Antibody Fv designs against succinate dehydrogenase assembly factor 2

The starting design is an antibody Fv set against succinate dehydrogenase assembly factor 2 from Teredinibacter turnerae. All structures and effects on binding here are a prediction model's estimates, and none is measured.

Target: MDINRLRWASRRGMLELDLVLLPFLENHFHSLNAEDQRFFETLLECEDQDLFNWFLRKNLPDDENLRRIVTIILSHTGLQDGR

Starting design: VH: QVQLVQSGAEVKKPGSSVKVSCKASGYTISQYITHWVRQAPGQGLEWIGYIFLALGITEYNQKFKDKATITADESTNTAYMELSSLRSEDTAVYYCARFGYNRAYWGQGTLVTVSS VL: DIQMTQSPSTLSASVGDRVTITCSASSSVDFVHWYQQKPGKAPKLLIYTTDKLESGVPARFSGSGSGTEFTLTISSLQPDDFATYYCHQFSVSSSTFGQGTKVEVK

A model of the two together, with the target as the first chain:
Amino acid sequence: MDINRLRWASRRGMLELDLVLLPFLENHFHSLNAEDQRFFETLLECEDQDLFNWFLRKNLPDDENLRRIVTIILSHTGLQDGR
Amino acid sequence: QVQLVQSGAEVKKPGSSVKVSCKASGYTISQYITHWVRQAPGQGLEWIGYIFLALGITEYNQKFKDKATITADESTNTAYMELSSLRSEDTAVYYCARFGYNRAYWGQGTLVTVSS
Amino acid sequence: DIQMTQSPSTLSASVGDRVTITCSASSSVDFVHWYQQKPGKAPKLLIYTTDKLESGVPARFSGSGSGTEFTLTISSLQPDDFATYYCHQFSVSSSTFGQGTKVEVK
Repeated sequence: MDINRLRWASRRGMLELDLVLLPFLENHFHSLNAEDQRFFETLLECEDQDLFNWFLRKNLPDDENLRRIVTIILSHTGLQDGR
Repeated sequence: QVQLVQSGAEVKKPGSSVKVSCKASGYTISQYITHWVRQAPGQGLEWIGYIFLALGITEYNQKFKDKATITADESTNTAYMELSSLRSEDTAVYYCARFGYNRAYWGQGTLVTVSS
Repeated sequence: DIQMTQSPSTLSASVGDRVTITCSASSSVDFVHWYQQKPGKAPKLLIYTTDKLESGVPARFSGSGSGTEFTLTISSLQPDDFATYYCHQFSVSSSTFGQGTKVEVK
């Protein structure tokens, strides 16, 4: 999996999302197991509106795989409650 | 509808400080980045910095890191920028803004005049 | 830090002229936004993400470019178009405006 392609897909043009996704990619993606790396790749295919709702409004996705990776990202960015 | 309303014009003496407010309506200010931009008379636009309260991030243009302090208050849905050690060259209109990829929202601007 | 340099700084033109304003970045940027500003007013977004018109912007405005070179074009200048134009880039670490291009009556 090409880091440059991931970096490109993580740049959403909405700076709020870029500030969540890009630091996670640079600092934590490579420490994920292969399954969670695939979930991150799948997450990047989602619409910006859904990503915004999941990260900034904390409305977790219904899909179990997306919910898992969103929760991991929130725990590293400090967006999760109780941080 | 999204709106940014700034505090009124200020006249200040050199060496003093000023705090400009930017009240957001139509959205929750902590969920979006609030930028500050200034424009000196007859000059171009200069980015000062931003705050993203949801992530606890503040970022500054290096030129302004010792001049400006950007904060926000979720309970009043208001962003602030404080300028310290004012000099005559700090005379400018100061804007708050929310930049999106397909929309931009600007406050009406706050004129800060620094004169003895 | 990314520098954004506009050319020209001032442009004298007549109604009906084709106007071209360029914006050069000191290093590669993903996209550029263009703003119009009239005296006493806040800037108004014209073009976002290099080549997309904001809602309500006349089709005579267009944007293009990539990498370090970006262009705003007004195909046939109208009286309402005499104003100052700024290019703008932003990223997680910076936000930079060009110095501006004033389009004035010839």

Numbering is sequential along each chain. Binder residues carry HC (heavy chain, VH) or LC (light chain, VL), and residues without a prefix belong to the target.

The Fv sits over the target's R11 to M14 loop and the helix that follows. HC I33, HC Y50, HC F52, HC L55, LC F90 and LC V92 gather around the helix residues L15 and L19. The backbone of HC I33 hydrogen-bonds to E16, while HC Y32 lies against M14 and F52. Along the loop, HC Y101 meets M14, LC F31 meets G13, and LC D30 forms a salt bridge with R11.

1. HC L55F and LC S91Y are made together. HC L55, in CDR-H2, packs against L19 and L79, while LC S91, in CDR-L3, only grazes R11 and L15. The design is far less likely to bind, by the model, which finds no reliable pose. One or both aromatic rings may be too bulky, but their effects cannot be separated.

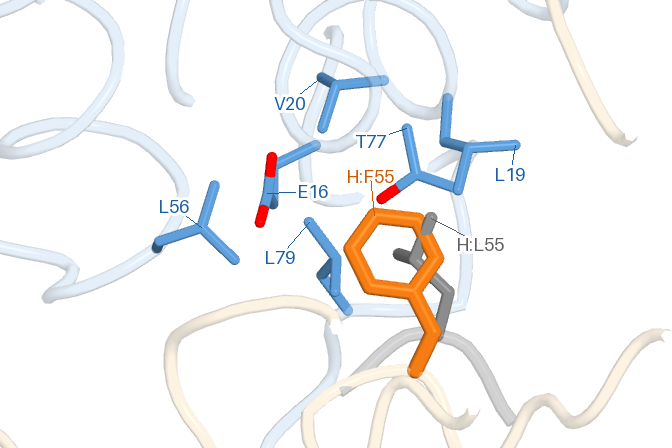
HC L55F near target L19, V20 and L79, with the old side chain in gray, the new one in orange and target residues in blue. Throughout, dashed lines are the polar contacts of just the one model drawn; a bond that most other predictions lack is treated as absent in the text.

2. LC S91T adds a methyl group to the serine that brushes R11 and L15. Predicted binding is essentially unchanged, and the start remains the best design so far. The threonine only skims L15, so the extra carbon probably finds little to cover.

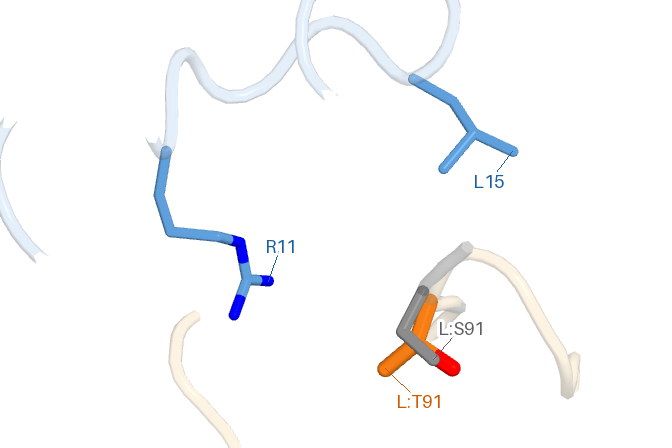
LC S91T beside target R11 and L15.

3. HC L55I moves the branch point of the side chain that rests on L19 and L79. This is predicted to weaken binding. The isoleucine keeps the same partners, and HC Y101 gains a hydrogen bond to D18, but LC F31 leaves G13. Branching next to the backbone may shift how the Fv sits, though the contacts give no clear cause.

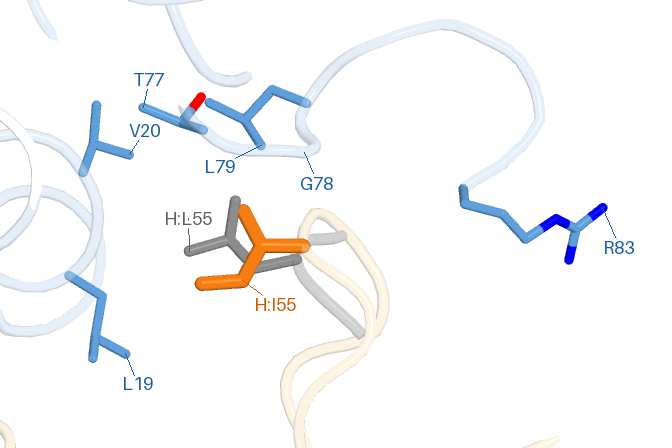
HC L55I with target L19, V20, T77 and L79.

4. HC F52N is combined with HC Y101D. The phenylalanine, in CDR-H2, lies against E16, L19 and L56, and the tyrosine, in CDR-H3, against M14. The pair is predicted to be severely damaging, and no dependable complex emerges. Both mutations put short polar groups where rings covered largely nonpolar surface, so either could be responsible.

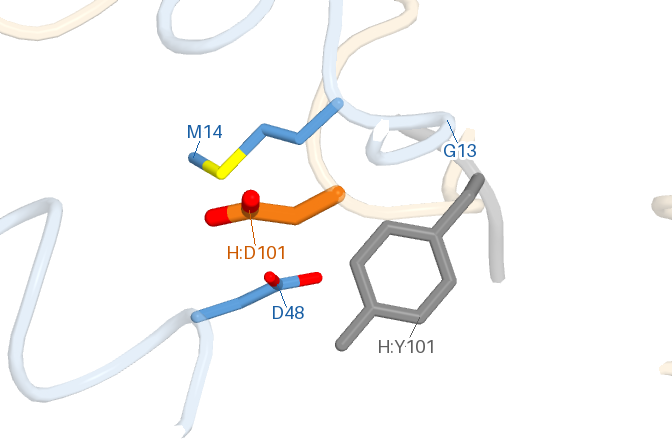
HC Y101D overlaid on the earlier design's pose, near target G13, M14 and D48.

5. HC Y50G and LC V92T alter neighbors of the same helix. HC Y50 covers L15 and L19, and LC V92 touches L15, D18 and L19. By the model, binding becomes much less likely, with no trustworthy placement of the Fv. Glycine removes a whole ring and threonine brings a hydroxyl toward the leucines, which together plausibly spoils the hydrophobic packing.

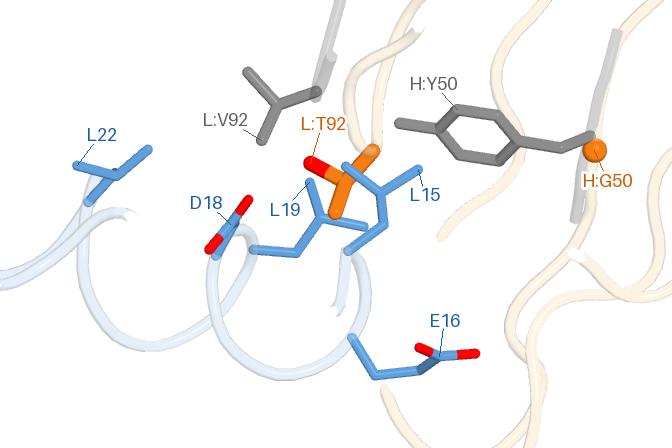
LC V92T and HC Y50G overlaid on the earlier design's pose, around target L15, D18 and L19.

6. HC F52W enlarges the ring that contacts E16, L19 and L56. The mutation is predicted to weaken binding sharply, and the model cannot settle on a pose. Tryptophan is still aromatic and largely hydrophobic, which suggests that shape matters here and that the indole does not fit.

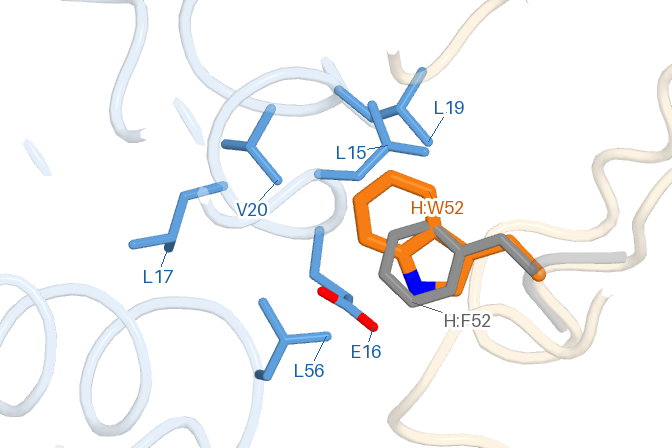
HC F52W overlaid on the earlier design's pose, among target E16, L19, V20 and L56.

7. HC F52K replaces that same ring, between E16, L19 and L56, with a flexible, positively charged chain. The design is much less likely to bind, by the model, and its pose is uncertain. Lysine could in principle pair with E16, but that apparently cannot make up for losing a flat nonpolar face against the leucines.

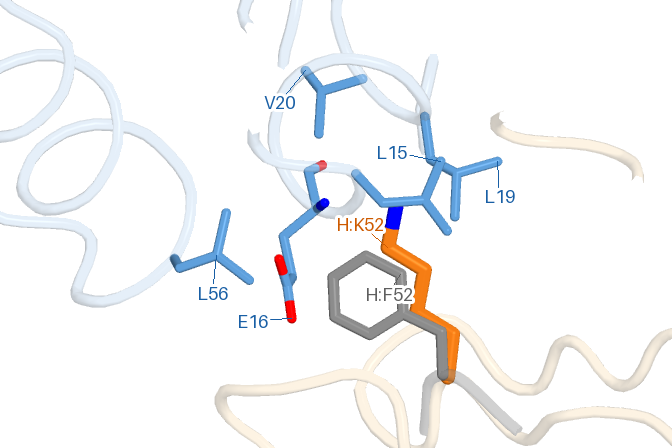
HC F52K overlaid on the earlier design's pose, among target E16, L19 and L56.

8. HC I33L changes the CDR-H1 residue that presses on L15, E16 and L19 and hydrogen-bonds to E16 through its backbone. The swap is predicted to be tolerated, with no real gain, and is not kept. Leucine preserves all these contacts, so the two isomers seem to fill the space about equally well.

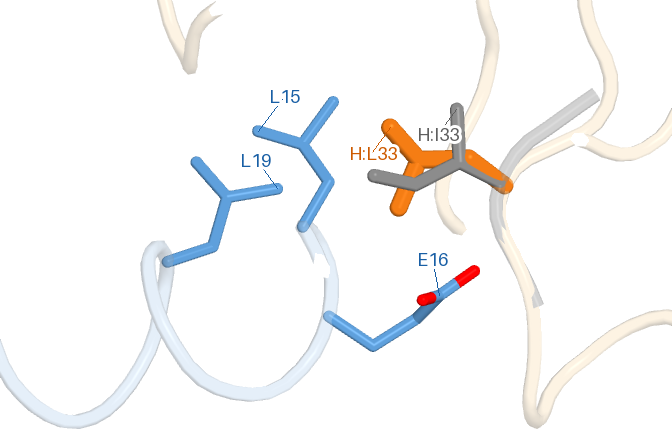
HC I33L against target L15, E16 and L19.

9. HC F52M and HC L55I both fall in CDR-H2, where the original residues share L19 and reach L56 and L79, respectively. The combination is predicted to be highly damaging and yields no credible pose. HC L55I alone costs less in design 3, so methionine probably adds to the loss, perhaps because a flexible chain is a poor substitute for the ring.

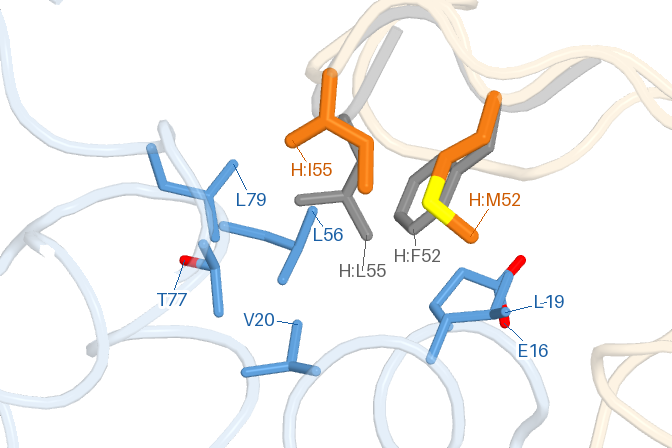
HC L55I and HC F52M overlaid on the earlier design's pose, near target E16, L19, L56 and L79.

10. HC I33V trims one carbon from the side chain touching L15, E16 and L19. This is predicted to strengthen binding, and it becomes the best design so far. Valine no longer packs on L19, but it retains L15, E16 and the backbone hydrogen bond. A shorter side chain may let the helix sit more comfortably against the heavy chain.

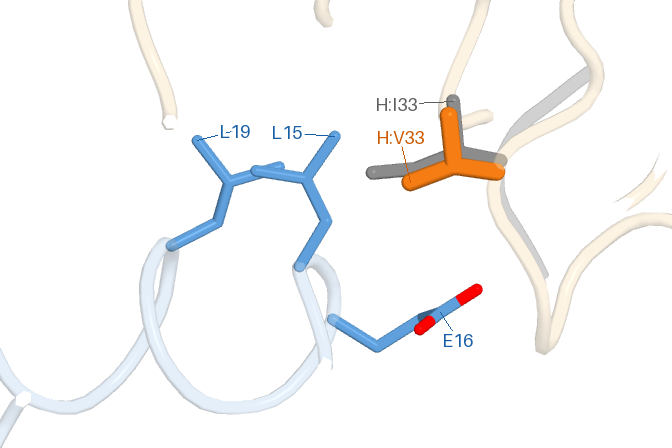
HC I33V next to target L15, E16 and L19.

11. LC F90M, made with HC V33 in place, exchanges the CDR-L3 ring that lies on L15 for a flexible thioether. The model finds binding about as likely as before, and the mutation is set aside. Methionine also covers L15, and its backbone hydrogen-bonds to R11. Aromaticity therefore seems dispensable here.

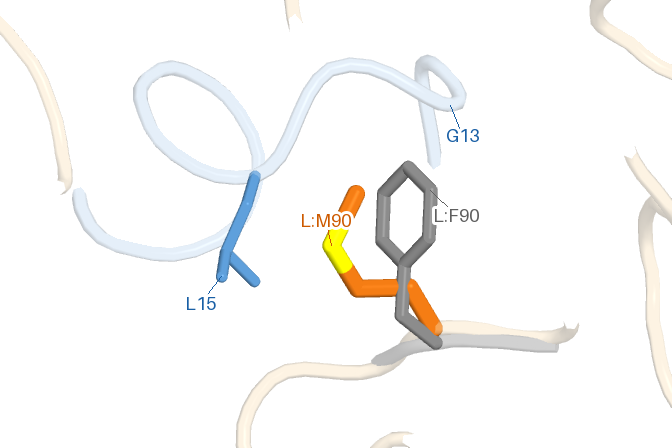
LC F90M with target G13 and L15.

12. LC S91A and LC V92F change adjacent CDR-L3 residues. The serine makes glancing contact with L15, and the valine nestles against L15, D18 and L19. The resulting design is less likely to bind, by the model. Alanine just brushes R11 and L15, while phenylalanine keeps L19 and loses L15 and D18. The ring may be too large for the valine's niche, although an effect of the alanine cannot be excluded.

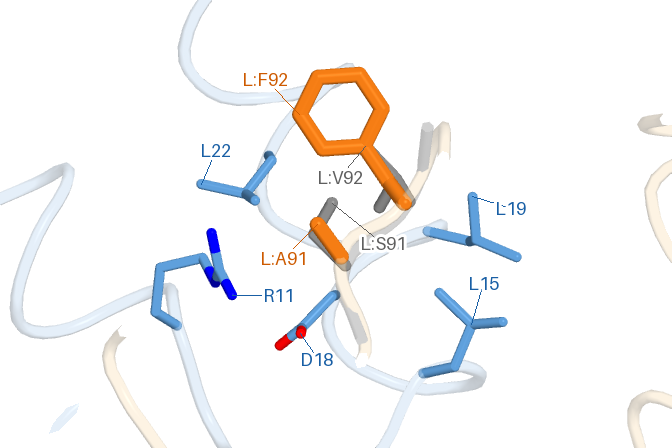
LC V92F and LC S91A near target R11, L15, D18 and L19.

13. HC Q31L is paired with LC V92I. The glutamine, in CDR-H1, hydrogen-bonds to the backbone of L56, and the valine contacts L15, D18 and L19. Together they are predicted to be advantageous, and both join HC V33 in the best design so far. HC L31 gives up the hydrogen bond and lightly touches E16, F52 and L56, while LC I92 keeps the valine's partners. Added nonpolar surface at either site could explain the gain.

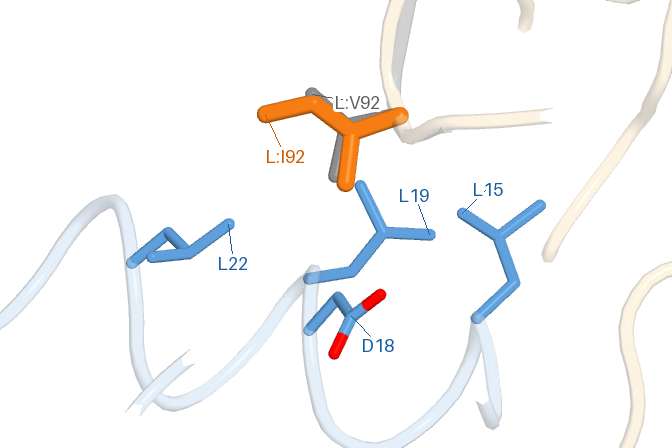
LC V92I against target L15, D18, L19 and L22.

14. HC V33E puts a carboxylate in place of the valine that packs on L15 and E16. Binding is predicted to weaken drastically, and no convincing pose remains. The likely cause is a negative charge buried beside a leucine and close to the like charge of E16.

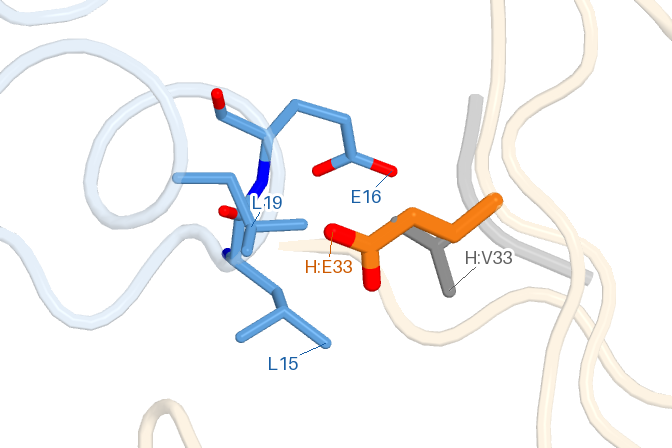
HC V33E overlaid on the earlier design's pose, by target L15, E16 and L19.

15. HC G100N adds a side chain at a CDR-H3 position with no consistent target contact. It is predicted to be tolerated without improving binding, so the glycine stays. Asparagine only just reaches E16, presumably too loosely to matter.

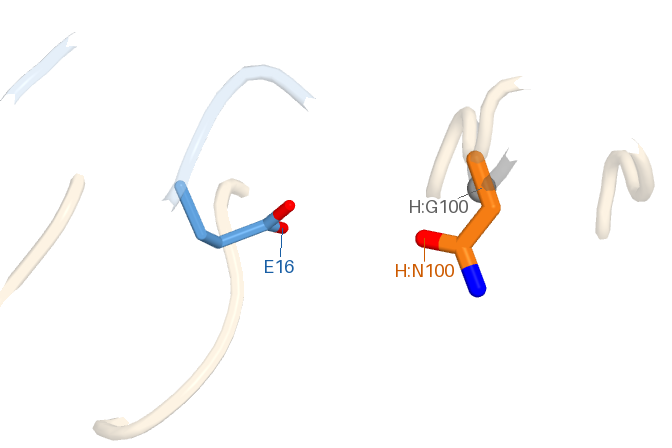
HC G100N near target E16.

16. HC V33I restores the original residue where valine meets L15 and E16, now with HC L31 and LC I92 present. By the model, the reversion makes binding less likely. Isoleucine keeps the same contacts and backbone hydrogen bond, but HC Y50 loses L19 and HC Y32 moves from E16 to M14. As design 10 also suggests, the extra carbon may nudge the helix out of its preferred position.

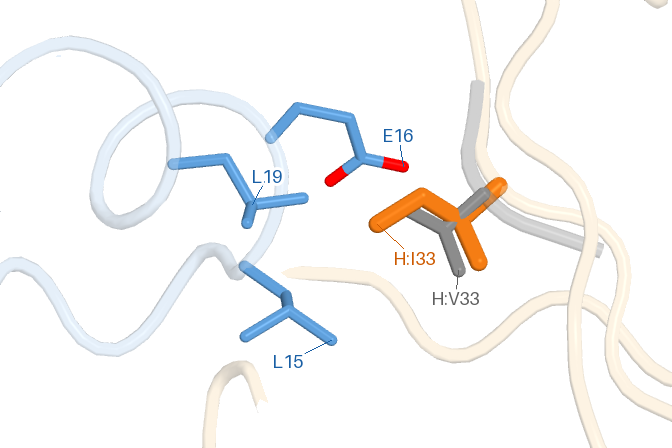
HC V33I with target L15, E16 and L19.

17. LC F90L replaces the phenylalanine, whose main contact in the best design so far is a backbone hydrogen bond to R11. The mutation is predicted to strengthen binding and is kept. Leucine loses that bond and packs on L15, which HC Y50 and LC I92 release. Elsewhere, HC L31 settles onto L56, HC L55 onto V20 and HC Y101 onto M14. A compact branched side chain may fit L15 better than phenylalanine or methionine, allowing the wider interface to adjust.

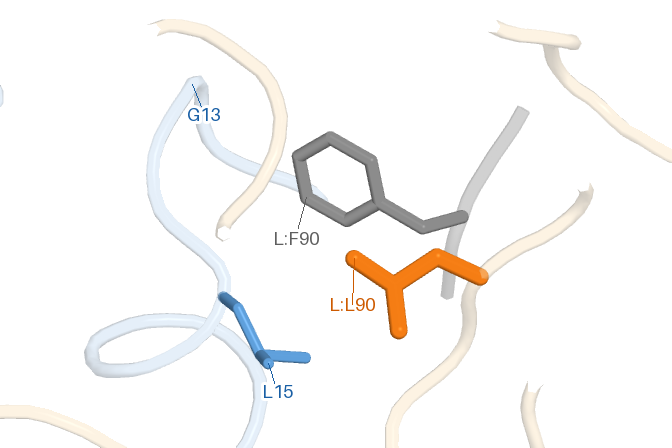
LC F90L beside target G13 and L15.

The best design overall is design 17, which carries HC Q31L, HC I33V, LC F90L and LC V92I. By the model, it is far more likely to bind than the start, and its interface is predicted with confidence.

Final design: VH: QVQLVQSGAEVKKPGSSVKVSCKASGYTISLYVTHWVRQAPGQGLEWIGYIFLALGITEYNQKFKDKATITADESTNTAYMELSSLRSEDTAVYYCARFGYNRAYWGQGTLVTVSS VL: DIQMTQSPSTLSASVGDRVTITCSASSSVDFVHWYQQKPGKAPKLLIYTTDKLESGVPARFSGSGSGTEFTLTISSLQPDDFATYYCHQLSISSSTFGQGTKVEVK

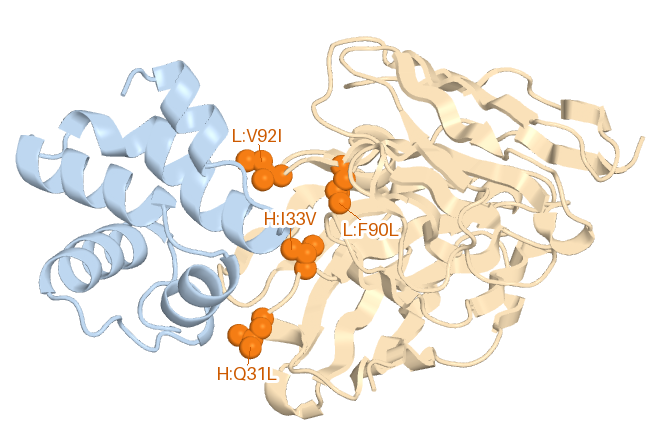
The whole final complex, with the target in pale blue, the binder in pale orange and the side chains that differ from the start as orange spheres.

For this target, the predictions favor closely fitted nonpolar side chains around L15, L19 and the rest of that helix. HC 33 does best as valine, covering L15 while its backbone bonds to E16. HC 52 favors phenylalanine across E16, L19 and L56, with HC Y50 on L19 and a leucine at HC 55 on L19 and V20. LC 90 favors leucine against L15. LC I92 follows the helix from D18 to P23, and HC L31 covers F52, L56 and R57, though these two are supported only as a pair.

The target's loop is held in the model by more polar contacts. LC D30 forms the salt bridge to R11, and HC Y101 lies along G13 to L15 while hydrogen-bonding to R11 and D18. Neither is tested alone. LC 91 and HC 100 accept the small polar substitutions tried, with no predicted benefit.

The predictions argue against a negative charge or a longer side chain at HC 33, tryptophan or lysine at HC 52, and isoleucine at HC 55. With less certainty, since these mutations come in pairs, they also discourage removing the rings at HC 50 and HC 101 or adding rings at HC 55, LC 91 and LC 92.